Target, a transporter (possibly just one domain of it): MESQPNNPLHGKTLEAILNELVDYYGWEQMGYYVNINSFQHEPSVKSSLNFLRKTPWARKKVEDLYLKMQERK

Starting antibody Fv: VH: EVKLVESEGGLVQPGSSMKFSCTASGFTFSKYNMAWVRQVPGKGLEWVANIGAYGKYKDYLDSLKSRFIISRDNAKNILYLQMSSLKSEDTATYYCARREGLFGFLYWGQGTTLTVSS VL: DIVMTQSQKFMSTSVGDRVSVTCKASQNISDYLAWYQQKPGQSPKALIYSASTRNSGVPDRFTGSGSGTDFTLTINNVQSEDLAYFCQQIYNQRATFGGGTKLEIK

Computed backbone of the complex, before any changes:
Amino acid sequence: MESQPNNPLHGKTLEAILNELVDYYGWEQMGYYVNINSFQHEPSVKSSLNFLRKTPWARKKVEDLYLKMQERK
Amino acid sequence: EVKLVESEGGLVQPGSSMKFSCTASGFTFSKYNMAWVRQVPGKGLEWVANIGAYGKYKDYLDSLKSRFIISRDNAKNILYLQMSSLKSEDTATYYCARREGLFGFLYWGQGTTLTVSS
Amino acid sequence: DIVMTQSQKFMSTSVGDRVSVTCKASQNISDYLAWYQQKPGQSPKALIYSASTRNSGVPDRFTGSGSGTDFTLTINNVQSEDLAYFCQQIYNQRATFGGGTKLEIK
Repeated sequence: MESQPNNPLHGKTLEAILNELVDYYGWEQMGYYVNINSFQHEPSVKSSLNFLRKTPWARKKVEDLYLKMQERK
Repeated sequence: EVKLVESEGGLVQPGSSMKFSCTASGFTFSKYNMAWVRQVPGKGLEWVANIGAYGKYKDYLDSLKSRFIISRDNAKNILYLQMSSLKSEDTATYYCARREGLFGFLYWGQGTTLTVSS
Repeated sequence: DIVMTQSQKFMSTSVGDRVSVTCKASQNISDYLAWYQQKPGQSPKALIYSASTRNSGVPDRFTGSGSGTDFTLTINNVQSEDLAYFCQQIYNQRATFGGGTKLEIK
């Protein structure tokens, strides 16, 4: 069961999640919370999406950061 | 070299509107969150508003939320502050600043002065 | 909201003195604190981030310390150009400032 009615990730694509995170935190702060090379060196949503789709542990950290962002708003 | 240059300030009457712009150069504008900070003469710094890198996330000092609108044009590298229903307490120098993630504001404009007077 | 308090608005001092400027946060902000210096007629200049790390080009006579809620900027060998100091929380995106502390140099 990947989706739940009360899950903040429900109905959101990874691209949408990443766009919201980058808009809220900026790339530098993103790199601090999720330490991966694509956030450090010429970061972009496109290159980061390619990495995250192939890298489950990094995707999990990004999704967890998204949930934390929603709590902090 | 990172540069932030605010538009010219002005003297306006209470109830008026005004829009400041801040032109950014020397960096990829769309990768950075931006903010406006103001300073009443002889007093401290007050965070006014911030805007996310893509212009969707916006937040304001609660007392200003109904009257001030922050926006950005990433194609032109310009940050804006639209101010309406201006009051005498809005008299201040307004600074454009670039948010450096967890490091605060490392780059500031020179400031532009708004005077709201009868 | 996170309220930043600098209880001393003014401090009298002399060239060569050691001065400590204090800042208190209304909640635990870990080390997410920045210090700024401002000279008359100029924009603020970032001195310290992460409570204790000096920005590039900042002299080592400026030392930041503390974490959690209580923070201190120590200024050794005060010079005639040292004027106003502000703390700022960077724990969240609002980035609120303390009221500032102005040094009056004698």

The site was a largely helical patch of the target, roughly Val22 to Tyr32, mixing aromatic side chains with the acidic Asp23 and Glu28. In the starting design, the backbone of VH residues 54 to 57 in CDR-H2 hydrogen-bonded to target Asp23, while CDR-H1, CDR-H3 and CDR-L3 met the neighboring surface.

All structures and outcomes here were computed rather than measured, and real binding may differ. Binder residues are marked VH or VL and numbered sequentially along each chain. Each mutant was built on and compared with the template, meaning the best design up to that point.

## Mutant 1: VH 31 and 54, VL 93

VH p.Lys31Leu + VH p.Tyr54Phe + VL p.Gln93Pro altered three contacting residues. The lysine had rested on target Trp27 and the tyrosine on target Val22 and Asp23, while the glutamine had touched target Tyr24 and hydrogen-bonded to target Gln29. The result was predicted to bind more loosely than the template.

VH Leu31 kept the tryptophan contact and VH Phe54 also reached target Asn19 and Val45, but VL Pro93 lost the hydrogen bond. That loss may have mattered, although no change was isolated.

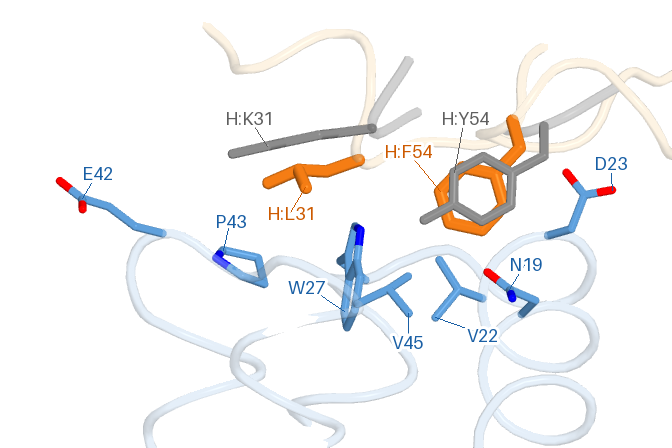
VH p.Tyr54Phe and VH p.Lys31Leu near target Val22, Asp23 and Trp27, with old side chains gray, new ones orange and target residues blue. Only one of the repeated predictions is pictured each time, with dashes for its possible hydrogen bonds; some don't hold up in repeat predictions, and the text doesn't count them.

## Mutant 2: VH 101

VH p.Gly101Phe added a ring where glycine had only grazed target Glu28 and Gln29. Grafting it onto the template loosened the modelled grip.

The ring lay against target Gln29, Tyr32 and Tyr33. However, VL Gln93 traded its hydrogen bond to target Gln29 for one to the backbone of target Tyr24, and VH Tyr57 no longer leaned on target Asp23. The extra bulk may have unsettled the fit elsewhere.

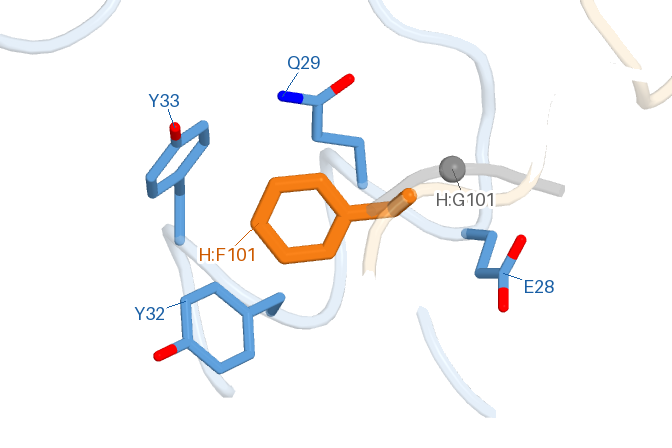
VH p.Gly101Phe beside target Glu28, Gln29, Tyr32 and Tyr33.

## Mutant 3: VH 102, VL 31 and 93

VH p.Leu102Pro + VL p.Asp31Asn + VL p.Gln93Pro replaced a leucine touching target Tyr32, an aspartate with no consistent contact, and the glutamine that met target Tyr24 and Gln29. The changes left the predicted hold far looser.

The Fv could not be placed reliably, so no contacts explained the loss. Both mutants with VL Pro93 had fared badly, which cast suspicion on it without proving it responsible.

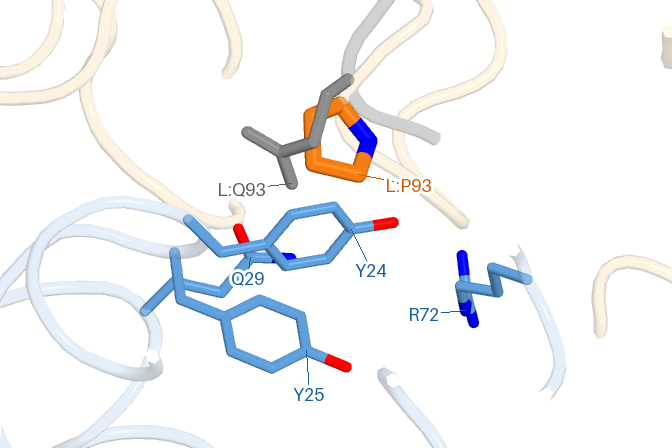
VL p.Gln93Pro with target Tyr24, Tyr25, Gln29 and Arg72.

## Mutant 4: VH 54, 102 and 103

In VH p.Tyr54Phe + VH p.Leu102Pro + VH p.Phe103Arg, the tyrosine had met target Val22 and Asp23, the leucine had touched target Tyr32, and the phenylalanine had brushed target Glu28. The combination was predicted to be about neutral for binding and was not kept.

VH Arg103 formed a salt bridge with target Glu28, VH Phe54 added target Asn19, and VH Pro102 still touched target Tyr32. VH Tyr57 lost its packing against target Asp23, so gains and costs may have cancelled.

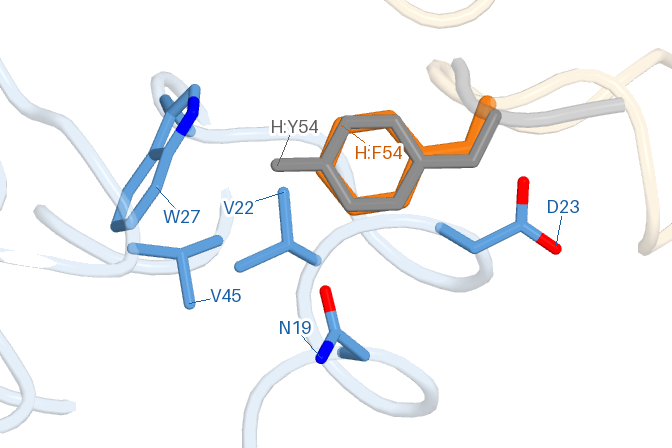
VH p.Tyr54Phe among target Asn19, Val22, Asp23 and Val45.

## Mutant 5: VH 33

VH p.Asn33Met removed an asparagine that had hydrogen-bonded to the backbone of target Tyr24 and rested against target Tyr25. This change weakened the computed interaction.

Methionine made only glancing contact with target Tyr24, and VH Tyr57 stopped leaning on target Asp23. Methionine has no side-chain hydrogen-bond donor, which this stretch of target backbone probably called for.

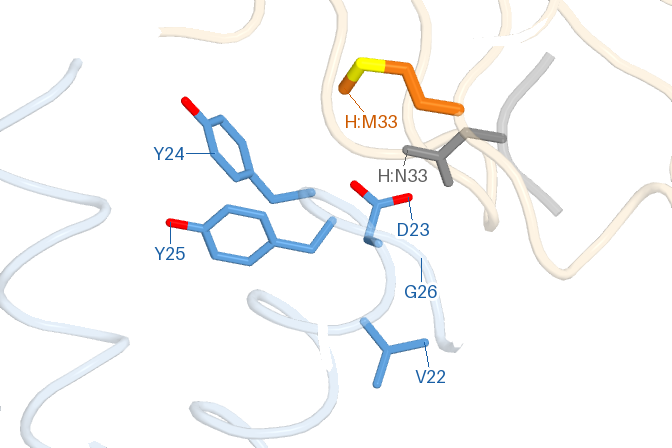
VH p.Asn33Met facing target Val22 through Gly26.

## Mutant 6: VH 53

VH p.Ala53Ile enlarged a residue that had scarcely reached target Val22 and Asp23. It gave a predicted affinity gain, and the mutant became the template.

VH Ile53 settled against target Val22, and its backbone hydrogen-bonded to target Asp23. VL Gln93 also gained a bond to the backbone of target Tyr24. The branched hydrophobic side chain probably filled spare room and helped seat the loop.

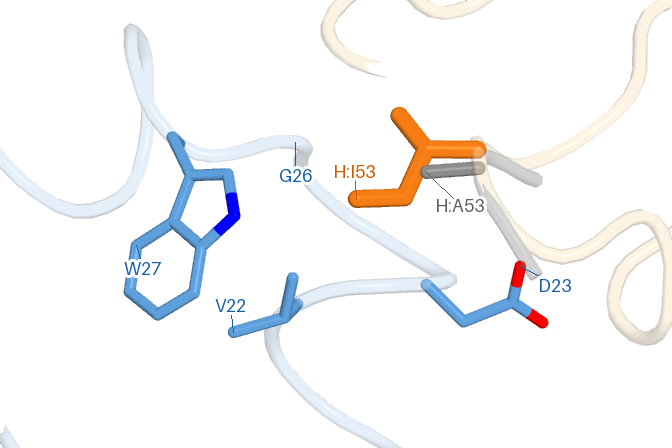
VH p.Ala53Ile beside target Val22, Asp23, Gly26 and Trp27.

## Mutant 7: VH 57

VH p.Tyr57Gln replaced a residue that had lain against target Asp23 and Tyr24 and bonded to the aspartate through its backbone. It made for a far looser binder in the prediction.

VH Gln57 retained those contacts, and VH Phe103 gained one with target Tyr32, so the contacts did not explain the drop. Possibly the broad, rigid ring gave support that a flexible amide could not.

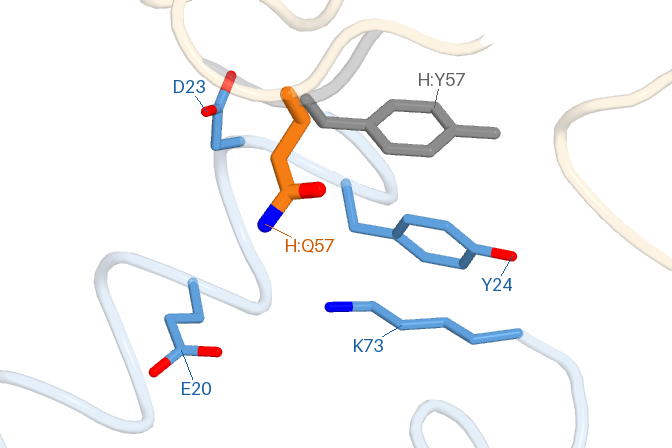
VH p.Tyr57Gln with target Glu20, Asp23, Tyr24 and Lys73.

## Mutant 8: VH 55

VH p.Gly55Leu put a side chain on a glycine whose backbone had bonded to target Asp23. Adding it to the template greatly loosened the predicted grip.

No dependable binding arrangement emerged. A branched, greasy side chain may have suited this turn poorly, given the polar target residues nearby.

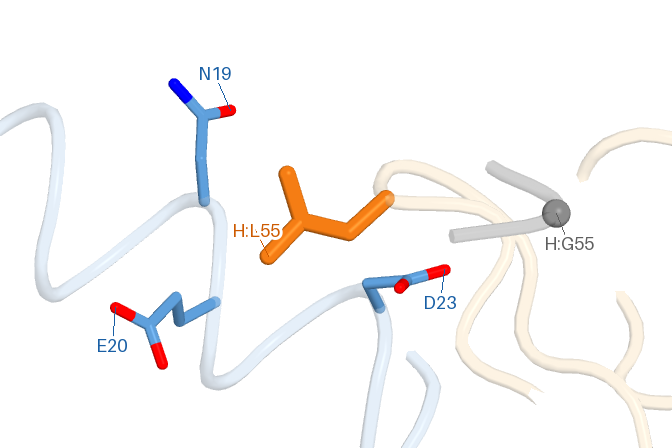
VH p.Gly55Leu laid onto the template's pose, near target Asn19, Glu20 and Asp23.

## Mutant 9: VH 52 and 102

VH p.Gly52Leu + VH p.Leu102Tyr enlarged a glycine that had skimmed target Asp23 and a leucine that, in this template, touched target Gln29, Tyr32 and Tyr33. The pair left the modelled hold much looser.

The complex was too uncertain for contacts to be read. Crowding at either position was plausible, but the two could not be separated.

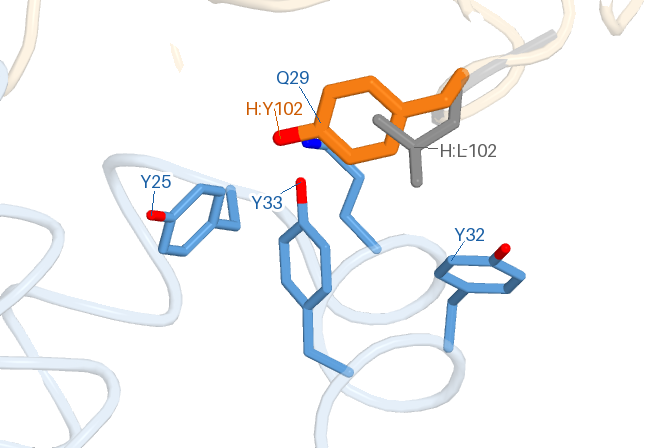
VH p.Leu102Tyr laid onto the template's pose, near target Tyr25, Gln29, Tyr32 and Tyr33.

## Mutant 10: VH 33 and 100

VH p.Asn33Lys + VH p.Glu100Ser replaced the asparagine bonded to the backbone of target Tyr24 and a glutamate lying close to target Glu28. The pair was predicted to benefit binding and joined VH Ile53 in the template.

VH Lys33 kept the hydrogen bond and lay along target Tyr24 and Tyr25. VH Ser100 hardly reached target Glu28, which now bonded to the backbone of VH Gly101. Relief of charge repulsion and a longer donor may both have helped, outweighing the loss of VH Tyr57 packing on target Asp23 and of the VL Gln93 bond to target Tyr24.

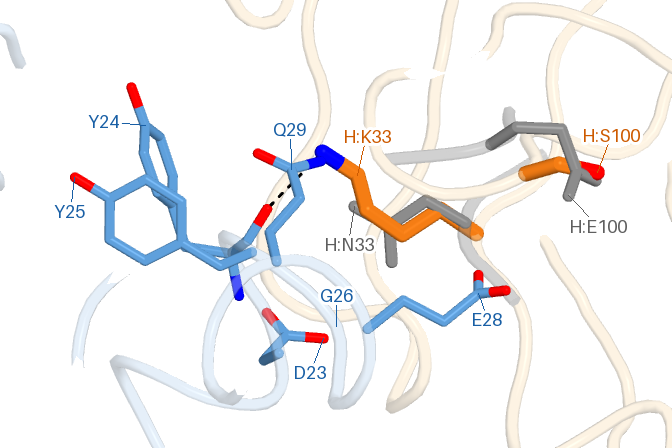
VH p.Asn33Lys and VH p.Glu100Ser with target Tyr24, Tyr25 and Glu28.

## Mutant 11: VH 55, VL 93

VH p.Gly55Tyr + VL p.Gln93Val changed the glycine bonded to target Asp23 and the glutamine that met target Tyr24 and Gln29. Together they sharply weakened the predicted interaction.

The Fv found no trustworthy placement. A bulky ring may have disturbed the CDR-H2 turn, and valine could not supply glutamine's hydrogen bond, so either change might have contributed.

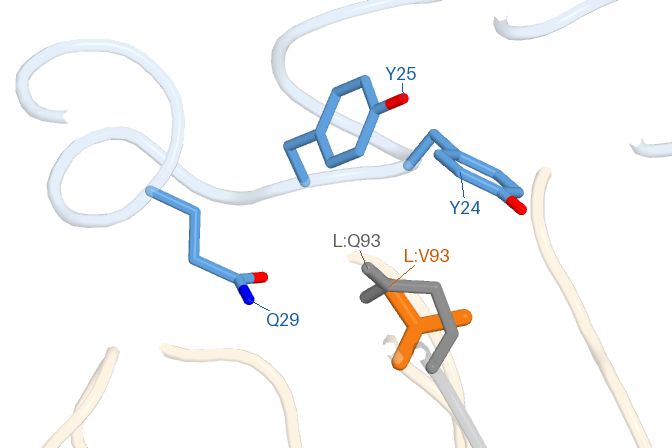
VL p.Gln93Val beside target Tyr24, Tyr25 and Gln29.

## Mutant 12: VH 33, 100 and 102

VH p.Lys33Asn + VH p.Ser100Asp + VH p.Leu102Pro replaced the lysine along target Tyr24 and Tyr25, the serine near target Glu28, and the leucine on target Gln29, Tyr32 and Tyr33. The outcome was a predicted affinity loss.

VH Asn33 kept the hydrogen bond but not the tyrosine packing, and VH Asp100 put a negative charge back beside target Glu28. VH Pro102 exchanged contact with target Tyr33 for target Glu28. Largely undoing the chemistry of mutant 10 was a likely cause, although the proline could also have played a part.

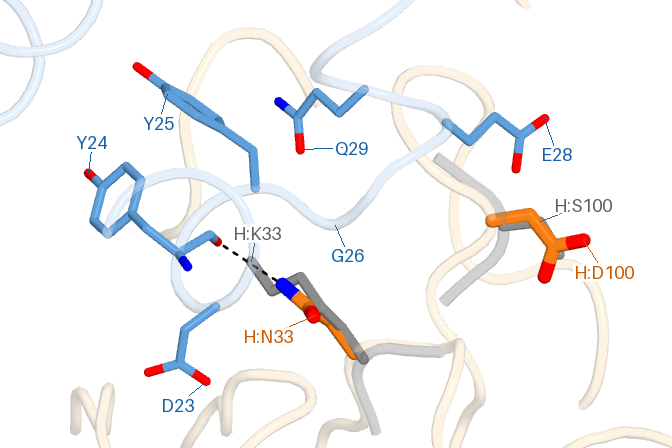
VH p.Lys33Asn and VH p.Ser100Asp with target Tyr24, Tyr25 and Glu28.

## Mutant 13: VH 33, 54 and 100

VH p.Lys33Gln + VH p.Tyr54Asn + VH p.Ser100Gly changed the same lysine and serine, along with the tyrosine covering target Asn19, Val22 and Asp23. This mutant was expected to bind far more loosely than the template.

VH Gln33 still bonded to the backbone of target Tyr24, but VH Asn54 lost target Asn19 and Val22, and VH Gly101 lost its bond to target Glu28. A new bond from the backbone of VL Tyr91 to target Arg72 did not compensate. Removing the aromatic cover was a plausible cost, though it was not tested alone.

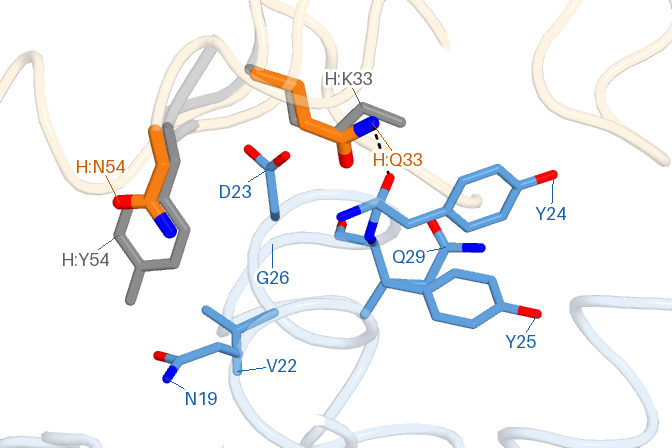
VH p.Lys33Gln and VH p.Tyr54Asn near target Asn19, Val22, Asp23 and Tyr24.

## Mutant 14: VH 54, 55 and 103

VH p.Tyr54Phe + VH p.Gly55Gln + VH p.Phe103Arg replaced the tyrosine on target Asn19, Val22 and Asp23, the glycine bonded to that aspartate, and a phenylalanine with no lasting contact. Grafting them onto the template improved the predicted grip, and all three were carried forward.

VH Phe54 extended to target Val45, VH Gln55 preserved the backbone bond, and VH Arg103 formed a salt bridge with target Glu28. VH Lys31 engaged target Trp27 and Pro43, and VH Tyr57 leaned on target Asp23 again, although VH Ile53 lost its bond to that residue's backbone.

Glycine was therefore not essential at VH 55, where polar glutamine may have fitted better than leucine or tyrosine. The other two changes had appeared in the neutral mutant 4, where VH Glu100 or VH Pro102 may have masked a benefit.

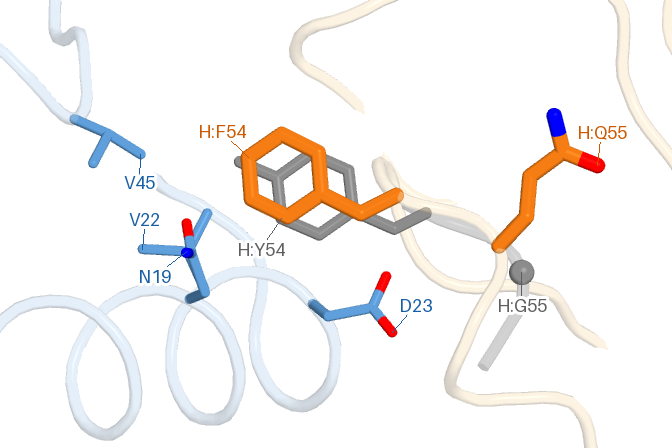
VH p.Tyr54Phe and VH p.Gly55Gln with target Asn19, Val22, Asp23 and Val45.

## Mutant 15: VH 31, VL 31

VH p.Lys31Leu + VL p.Asp31Ile replaced a lysine that touched target Trp27 and bonded to the backbone of target Pro43, and an aspartate without a regular target partner. The predicted hold stayed about as it was, and the template was retained.

VH Leu31 rested against both target residues, perhaps offsetting the lost hydrogen bond. VL Ile31 found no steady partner, while VL Tyr32 gained a hydrogen bond to target Tyr32.

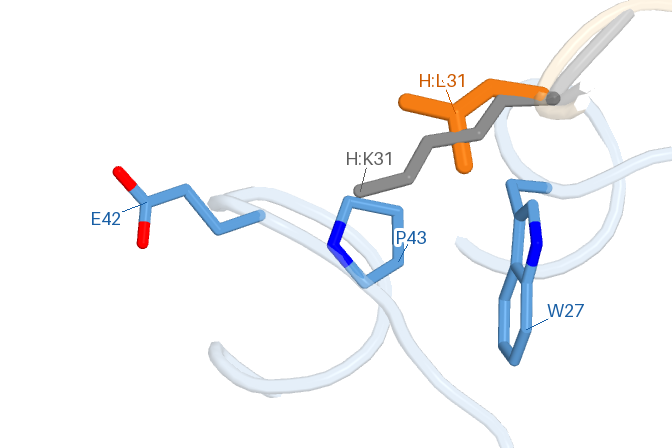
VH p.Lys31Leu beside target Trp27, Glu42 and Pro43.

## The resulting design

Mutant 14 was the best overall, with predicted binding far better than at the start. It carried VH p.Asn33Lys + p.Ala53Ile + p.Tyr54Phe + p.Gly55Gln + p.Glu100Ser + p.Phe103Arg, with VL unchanged.

Final Fv: VH: EVKLVESEGGLVQPGSSMKFSCTASGFTFSKYKMAWVRQVPGKGLEWVANIGIFQKYKDYLDSLKSRFIISRDNAKNILYLQMSSLKSEDTATYYCARRSGLRGFLYWGQGTTLTVSS VL: DIVMTQSQKFMSTSVGDRVSVTCKASQNISDYLAWYQQKPGQSPKALIYSASTRNSGVPDRFTGSGSGTDFTLTINNVQSEDLAYFCQQIYNQRATFGGGTKLEIK

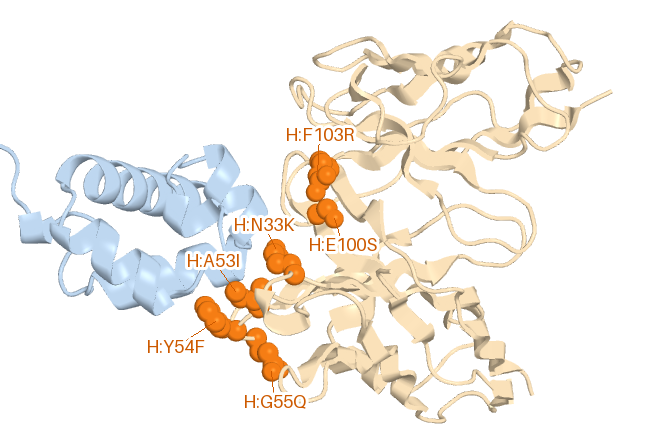
The whole final complex, with the target pale blue, the binder pale orange and side chains that differ from the start as orange spheres.

## What the predictions favored

The predictions favored a CDR-H2 backbone that held target Asp23 through VH 53 to 57. They preferred isoleucine at VH 53 against target Val22, an aromatic ring at VH 54, glycine or glutamine at VH 55, and tyrosine at VH 57. VH 33 did best with a long hydrogen-bond donor, lysine, reaching the backbone of target Tyr24.

Near target Glu28, the favored arrangement was an uncharged serine at VH 100 and a positive arginine at VH 103. Leucine at VH 102 and glutamine at VL 93 completed the interface around target Gln29, while VH 31 appeared to accept lysine or leucine against target Trp27. Several of these preferences rested on combined changes only.

The predictions argued most directly against methionine at VH 33, leucine at VH 55, glutamine at VH 57 and phenylalanine at VH 101, each tested alone. Less certainly, they disfavored an acid at VH 100, bulk at VH 52, loss of the ring at VH 54, tyrosine at VH 55 or 102, and side chains unable to hydrogen-bond at VL 93.